# Mutating a minibinder against a phage tail assembly chaperone

The target is a phage tail assembly chaperone from Lactobacillaceae, or possibly one domain of it.

Target sequence: MKIKVKQLGNKSYQVKLSNRNMRSALETQLSLAKFDDMDEDTSWIEQNKQVLATLDMMLDFIREILKLTDKENEKLQELEYQETIEITNYIIARMNGMSDEDLKKAQEVDAQKSSARSGDLGTAEPA

Starting binder: SPSLSLPTRLIIALLKSYLFNLELAYFRIRKNGGGSEEAEEEMEEVEKAISKVERKIEYFENQ

The predicted pose of the binder on its target:
């Protein structure tokens, strides 16, 4: 399938739904799931180790899935962490069969469910 | 609050990313499940996980 990542420019990237790529997406999702186990007893050092591990995994995931050149990867390394998370979320959603329209609908439902809650599904806005 | 430390803001952002992935799972189960009892049970489990993560996000936001 082809996707555009607005933070990296206007290039279309060919993304294969190969076993390797789907495994990489699942490993990233499992790393995110570890934050659900954090609580007031989790040390500051352990928290920071998991943050760094997850962000490094996201950067590796993006590079591998999009098959970035060294130049494109340098651009990725200079992005802000929030942008890295947004790109990761978007790629995973598209690999799981969600269209840009599906993501827009999911944002609308989330906003209605939480009149006081500011849903963060805006991280996957179509560009 | 905007005065939260950078590490705390990163933990919140990553928890919100996990929340996004739970919501993605919910929509996929709903879309593919055809209203079956098994799909409804799985959606309820995901909703419980969503609520837990939302409370955890709130905890870190109030640090």
């Amino acid at each position: 399938m082809k996707i555009k990542v607005k933070q990296l420019g206007n290039k279309s990237y060919q993304v294969k739904l190969s076993n390797r790529n789907m495994r990489s997406a699942l490993e990233t999702q499992l790393s995110l799931a570890k934050f659900d186990d954090m609580d007031e007893d989790t040390s500051w050092i352990e928290q920071n180790k998991q943050v760094l591990a997850t962000l490094d995994m996201m950067l590796d995931f993006i590079r591998e899935i999009l098959k970035l050149t060294d130049k494109e990867n340098e651009k990725l390394q200079e992005l802000e962490y929030q942008e890295t998370i947004e790109i990761t979320n978007y790629i995973i959603a598209r690999m799981n069969g969600m269209s840009d329209e599906d993501l827009k609908k999911a944002q609308e439902v989330d906003a209605q469910k939480s009149s006081a809650r500011s849903g963060d599904l805006g991280t996957a806005e179509p560009a | 609050s905007p005065s939260l430390s950078l590490p705390t803001r990163l933990i919140i952002a990553l928890l919100k990313s996990y929340l996004f992935n739970l919501e993605l799972a919910y929509f996929r189960i709903r879309k593919n499940g055809g209203g079956s009892e098994e799909a409804e049970e799985e959606m309820e489990e995901v909703e419980k996980a969503i609520s837990k993560v939302e409370r955890k996000i709130e905890y870190f936001e109030n640090q």

However plausible they look, all the structures and binding effects here were computed, not measured.

## 1. K56R

In the binder's second helix, K56 lay against target D36 and hydrogen-bonded to the backbone of D36 and M38. With arginine there, computed binding went down. Both bonds survived, but the packing shifted to target M38 and D39, so the bulkier tip may have fitted less well beside D36.

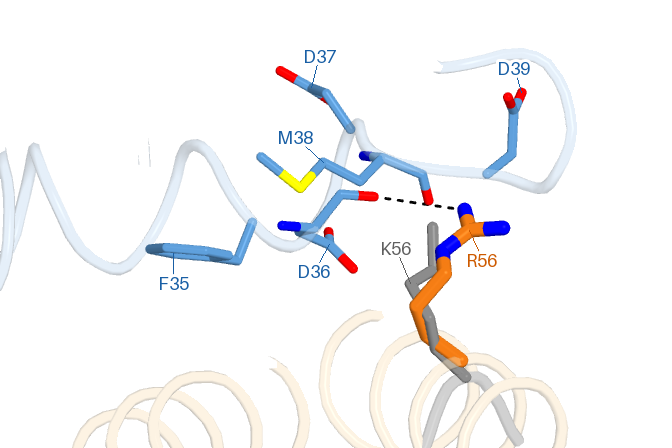
K56R near target D36, M38 and D39, with the old side chain gray, the new one orange and target residues blue. Throughout, dashed lines are the polar contacts of just the one model drawn; a bond that most other predictions lack is treated as absent in the text.

## 2. S17I

S17, in the binder's first helix, touched target L32 and hydrogen-bonded to N89. Isoleucine brought a large predicted loss. The complex could not be modelled with confidence, leaving no contacts to interpret, but isoleucine lacks the hydroxyl and may have been too big.

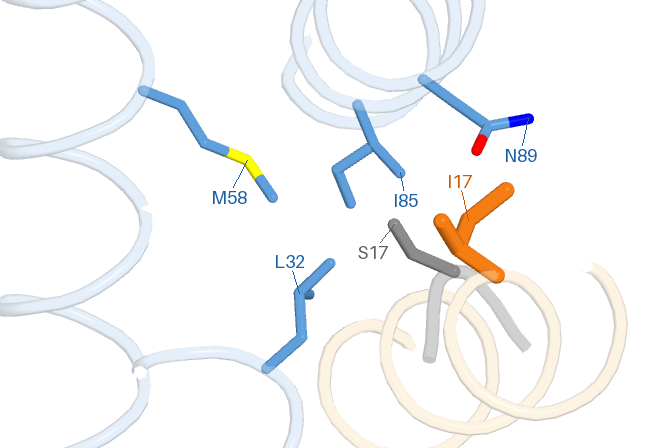
S17I beside target L32 and N89.

## 3. L24Y

Farther along that helix, L24 nestled among target I92, A93, N96 and M98. Computed binding fell with tyrosine. The ring reached target L103 and A106 but left I92 and N96, while binder N21 lost its hydrogen bond to target Q29. The added bulk probably nudged the helix.

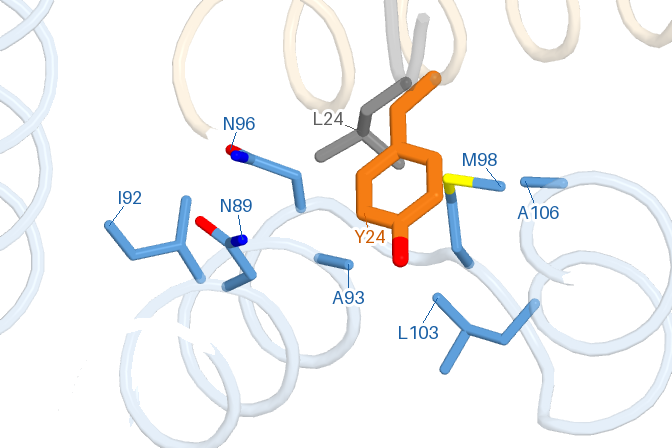
L24Y among target I92, A93, N96, M98, L103 and A106.

## 4. R28H

One turn on, binder R28 rested on target N96 and hydrogen-bonded to its backbone. The histidine mutant showed a predicted loss. Apparently too short to bridge the gap, it made no lasting contact, and binder L24 also slipped off N96.

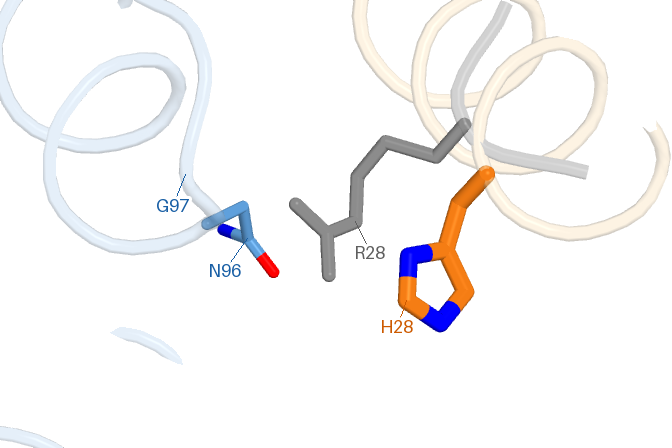
R28H near target N96.

## 5. P7M

Near the start of the first helix, binder P7 only grazed target W44 and N48. Methionine left computed binding about level, so the starting design remained the incumbent. The flexible chain settled on target N48 and V51 without evident benefit.

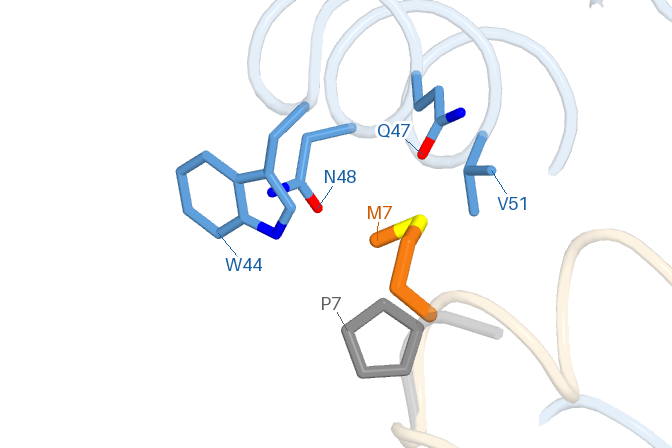
P7M with target W44, N48 and V51.

## 6. F20V

The ring of binder F20 spread across target N89, A93, L103, L121 and A124. Shrinking it to valine sent computed binding sharply down. Valine just brushed N89, probably leaving this broad surface uncovered, and the bond from binder N21 to target Q29 vanished too.

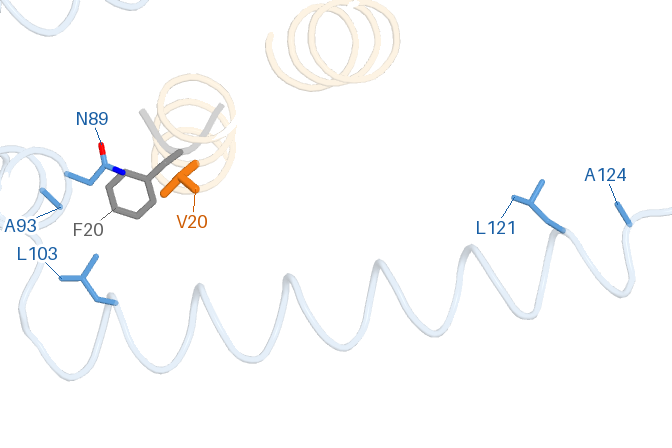
F20V facing target N89, A93, L103, L121 and A124.

## 7. I11H and K52R

Binder I11 sat against target F35, Q47 and V51, while K52, on the second helix, formed a salt bridge with target D36. Together the mutations made little predicted difference and were not kept. Histidine gave up V51 but hydrogen-bonded to Q47, and arginine preserved the bridge. Gains and losses may have cancelled.

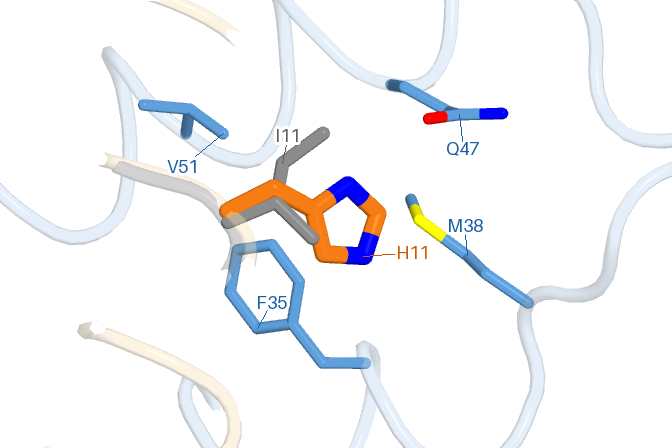
I11H beside target F35, Q47 and V51.

## 8. L24F

This mutant put phenylalanine in place of the binder leucine touching target I92, A93, N96 and M98. A predicted loss followed. Of those contacts only N96 and M98 remained, and binder N21 again let go of target Q29. With both aromatics faring poorly, ring size seemed a likelier problem than tyrosine's hydroxyl.

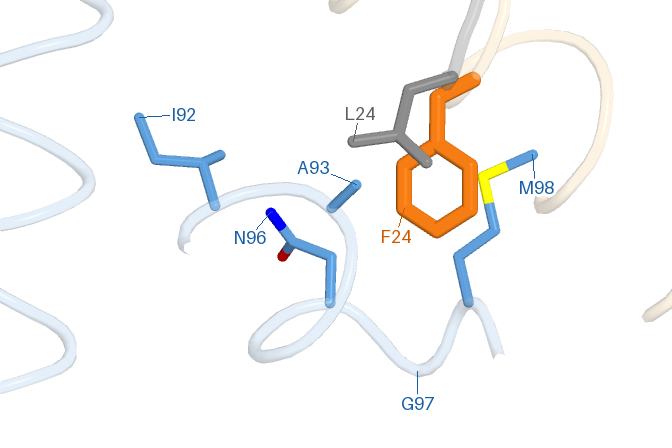
L24F among target I92, A93, N96 and M98.

## 9. P7V

Valine replaced binder P7, which had skimmed target W44 and N48. Computed binding went up, and this mutant became the incumbent. Valine made fuller contact with both residues. Since methionine had not helped, a compact, branched shape probably mattered more than hydrophobicity alone.

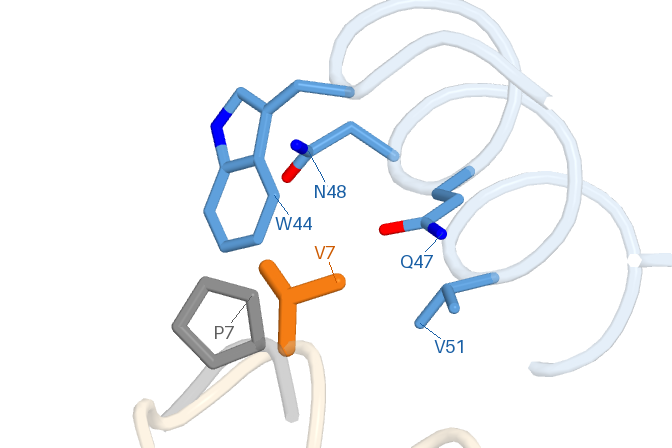
P7V beside target W44 and N48.

## 10. F27Y

F27, late in the binder's first helix, had no consistent partner on the target. Computed binding hardly moved with tyrosine, and the incumbent stayed. The new ring met target M98 and binder F60 settled on target M38, but these contacts apparently added little.

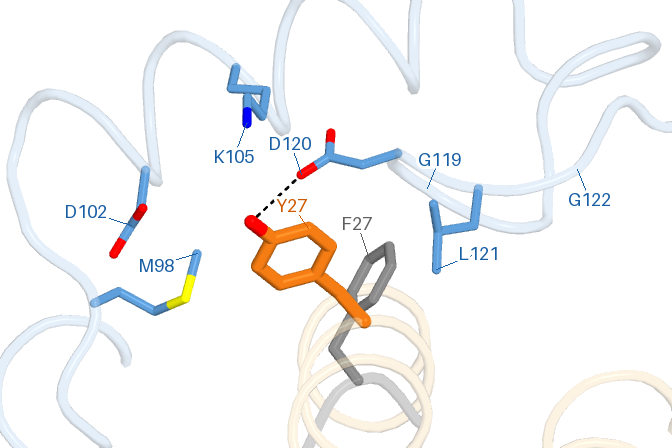
F27Y near target M98, D102 and K105.

## 11. I11Y and F60I

In the incumbent, I11 touched target F35 and Q47, and F60, near the end of the second helix, lightly brushed target M38 and Q47. The pair of mutations produced a large predicted loss. Tyrosine held only F35, isoleucine found no stable contact, and binder K56 stopped packing against target D36. Crowding at 11 or lost reach at 60 could have been responsible.

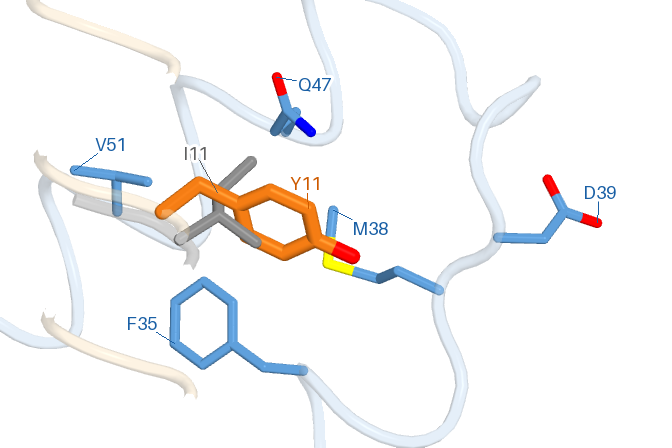
I11Y near target F35 and Q47.

## 12. L10F

Binder L10, early in the first helix, occupied a hydrophobic patch made by target V51, L55 and Y81. Phenylalanine took computed binding down. It touched the same three residues, so the contacts offer no explanation, though a rigid ring may have fitted less comfortably.

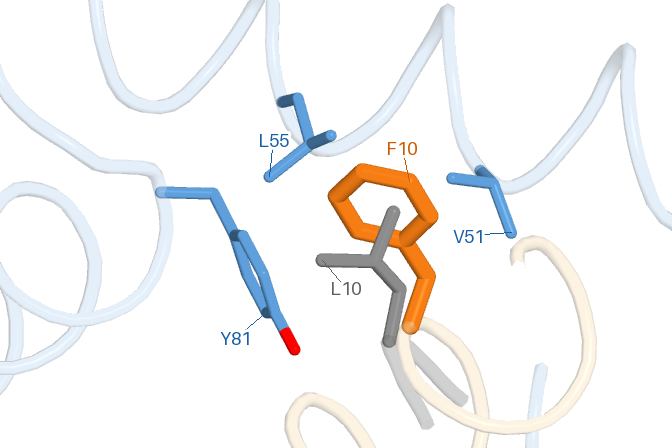
L10F against target V51, L55 and Y81.

## 13. F20R

The incumbent's F20 covered target N89, A93 and L103. With arginine, computed binding was roughly unchanged, and phenylalanine stayed. Arginine traded that packing for a salt bridge to target D110, which perhaps offered compensation that valine could not.

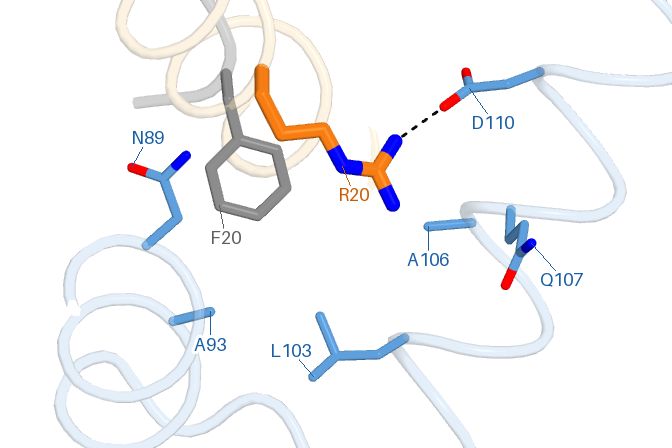
F20R with target N89, A93, L103 and D110.

## 14. N21F

Midway along the first helix, binder N21 hydrogen-bonded to target Q29. Phenylalanine delivered a predicted gain and joined V7 in the incumbent. Its ring lay against target Q29, L32, N89 and I92. Burying this partly hydrophobic surface was probably worth more than a bond that several earlier mutants had failed to hold.

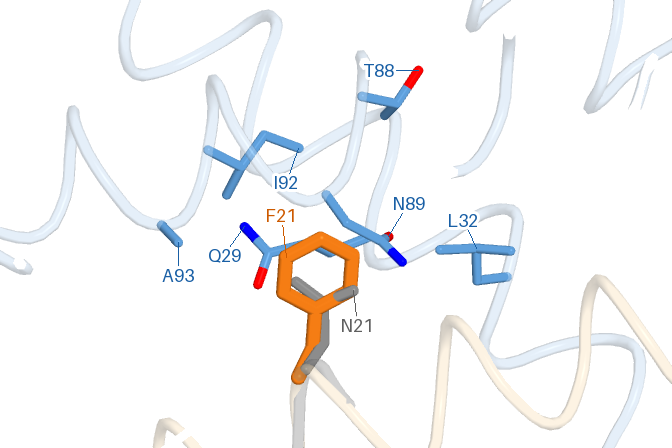
N21F among target Q29, L32, N89 and I92.

## 15. L10D

Aspartate replaced the binder leucine lying on target V51, L55 and Y81. Down went computed binding. D10 retained only V51, and neighboring I11 lost its own contact with that target residue. A short, charged side chain was probably costly to bury in so nonpolar a patch.

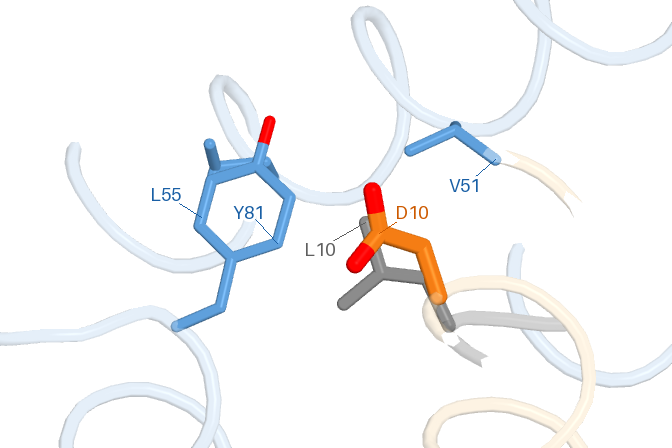
L10D facing target V51, L55 and Y81.

## 16. V53K

V53, on the binder's second helix, leaned on target D36. The predicted loss with lysine was large, even though it formed a salt bridge to D36. Binder V7, L10 and Y18 lost contact with target Q47, L55 and D36, respectively, suggesting that making room for lysine disturbed the first helix.

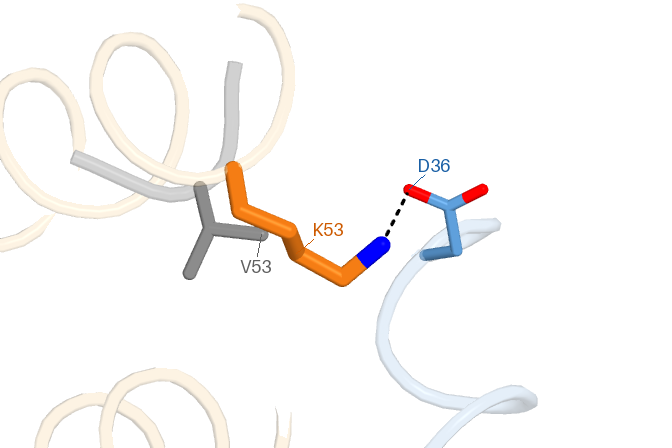
V53K beside target D36.

## 17. L24N and V53A

By now binder L24 touched target A93 and M98, while V53 still rested on target D36. Computed binding rose with the two mutations, and both were kept. N24 held only M98, A53 scarcely reached D36, and binder F27 gained contacts with target D102 and K105. Less bulk may have let the helices settle, but neither mutation was tested alone.

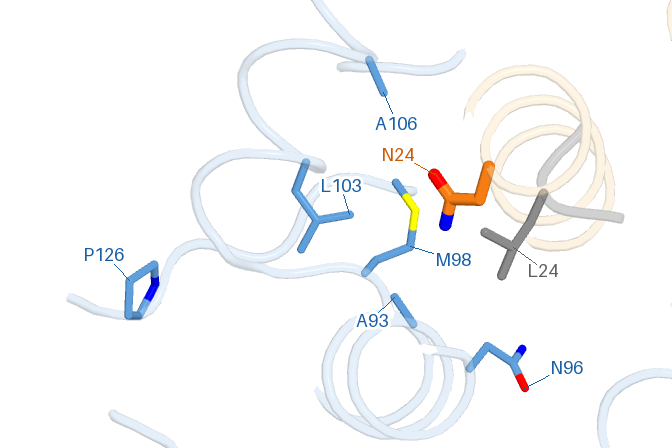
L24N near target A93 and M98.

## What this target wants

The best design overall carried P7V, N21F, L24N and V53A. It showed a large predicted gain over the start, with a confidently modelled interface.

Final binder: SPSLSLVTRLIIALLKSYLFFLENAYFRIRKNGGGSEEAEEEMEEVEKAISKAERKIEYFENQ

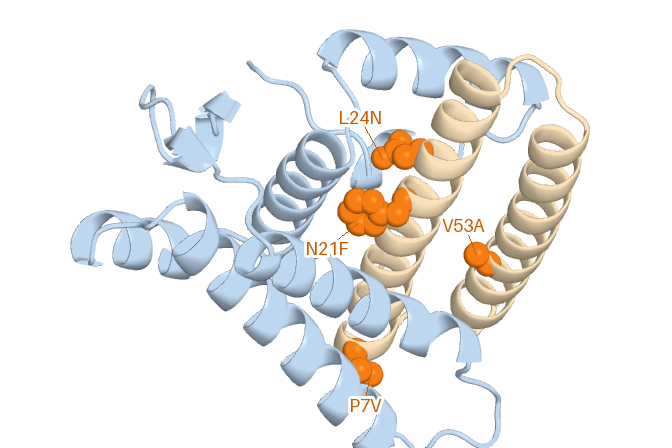
The final complex, with the target pale blue, the binder pale orange and the mutated side chains as orange spheres.

The first helix carried most of the modelled interface. Binder L10, I11, L14, L15 and Y18 covered the surface around target L32, F35 and V51, although L14, L15 and Y18 were never varied. The predictions favor compact valine at binder position 7, leucine at 10, small, hydrogen-bonding serine at 17 and phenylalanine at 21. Position 20 appears to need a large side chain, either phenylalanine for packing or arginine to reach target D110.

Around that core, the predictions favor keeping binder R28 against target N96 and K56 beside target D36 and M38. Binder K52 paired with target D36 and D37, and the untested K31 with target D102. Smaller residues at binder positions 24 and 53 were favored as a pair.

The predictions argue against a ring or a negative charge at binder position 10, isoleucine at 17, valine at 20, aromatics at 24, lysine at 53, and I11Y combined with F60I. Above all, they favor side chains that fit the available space without dislodging their neighbors.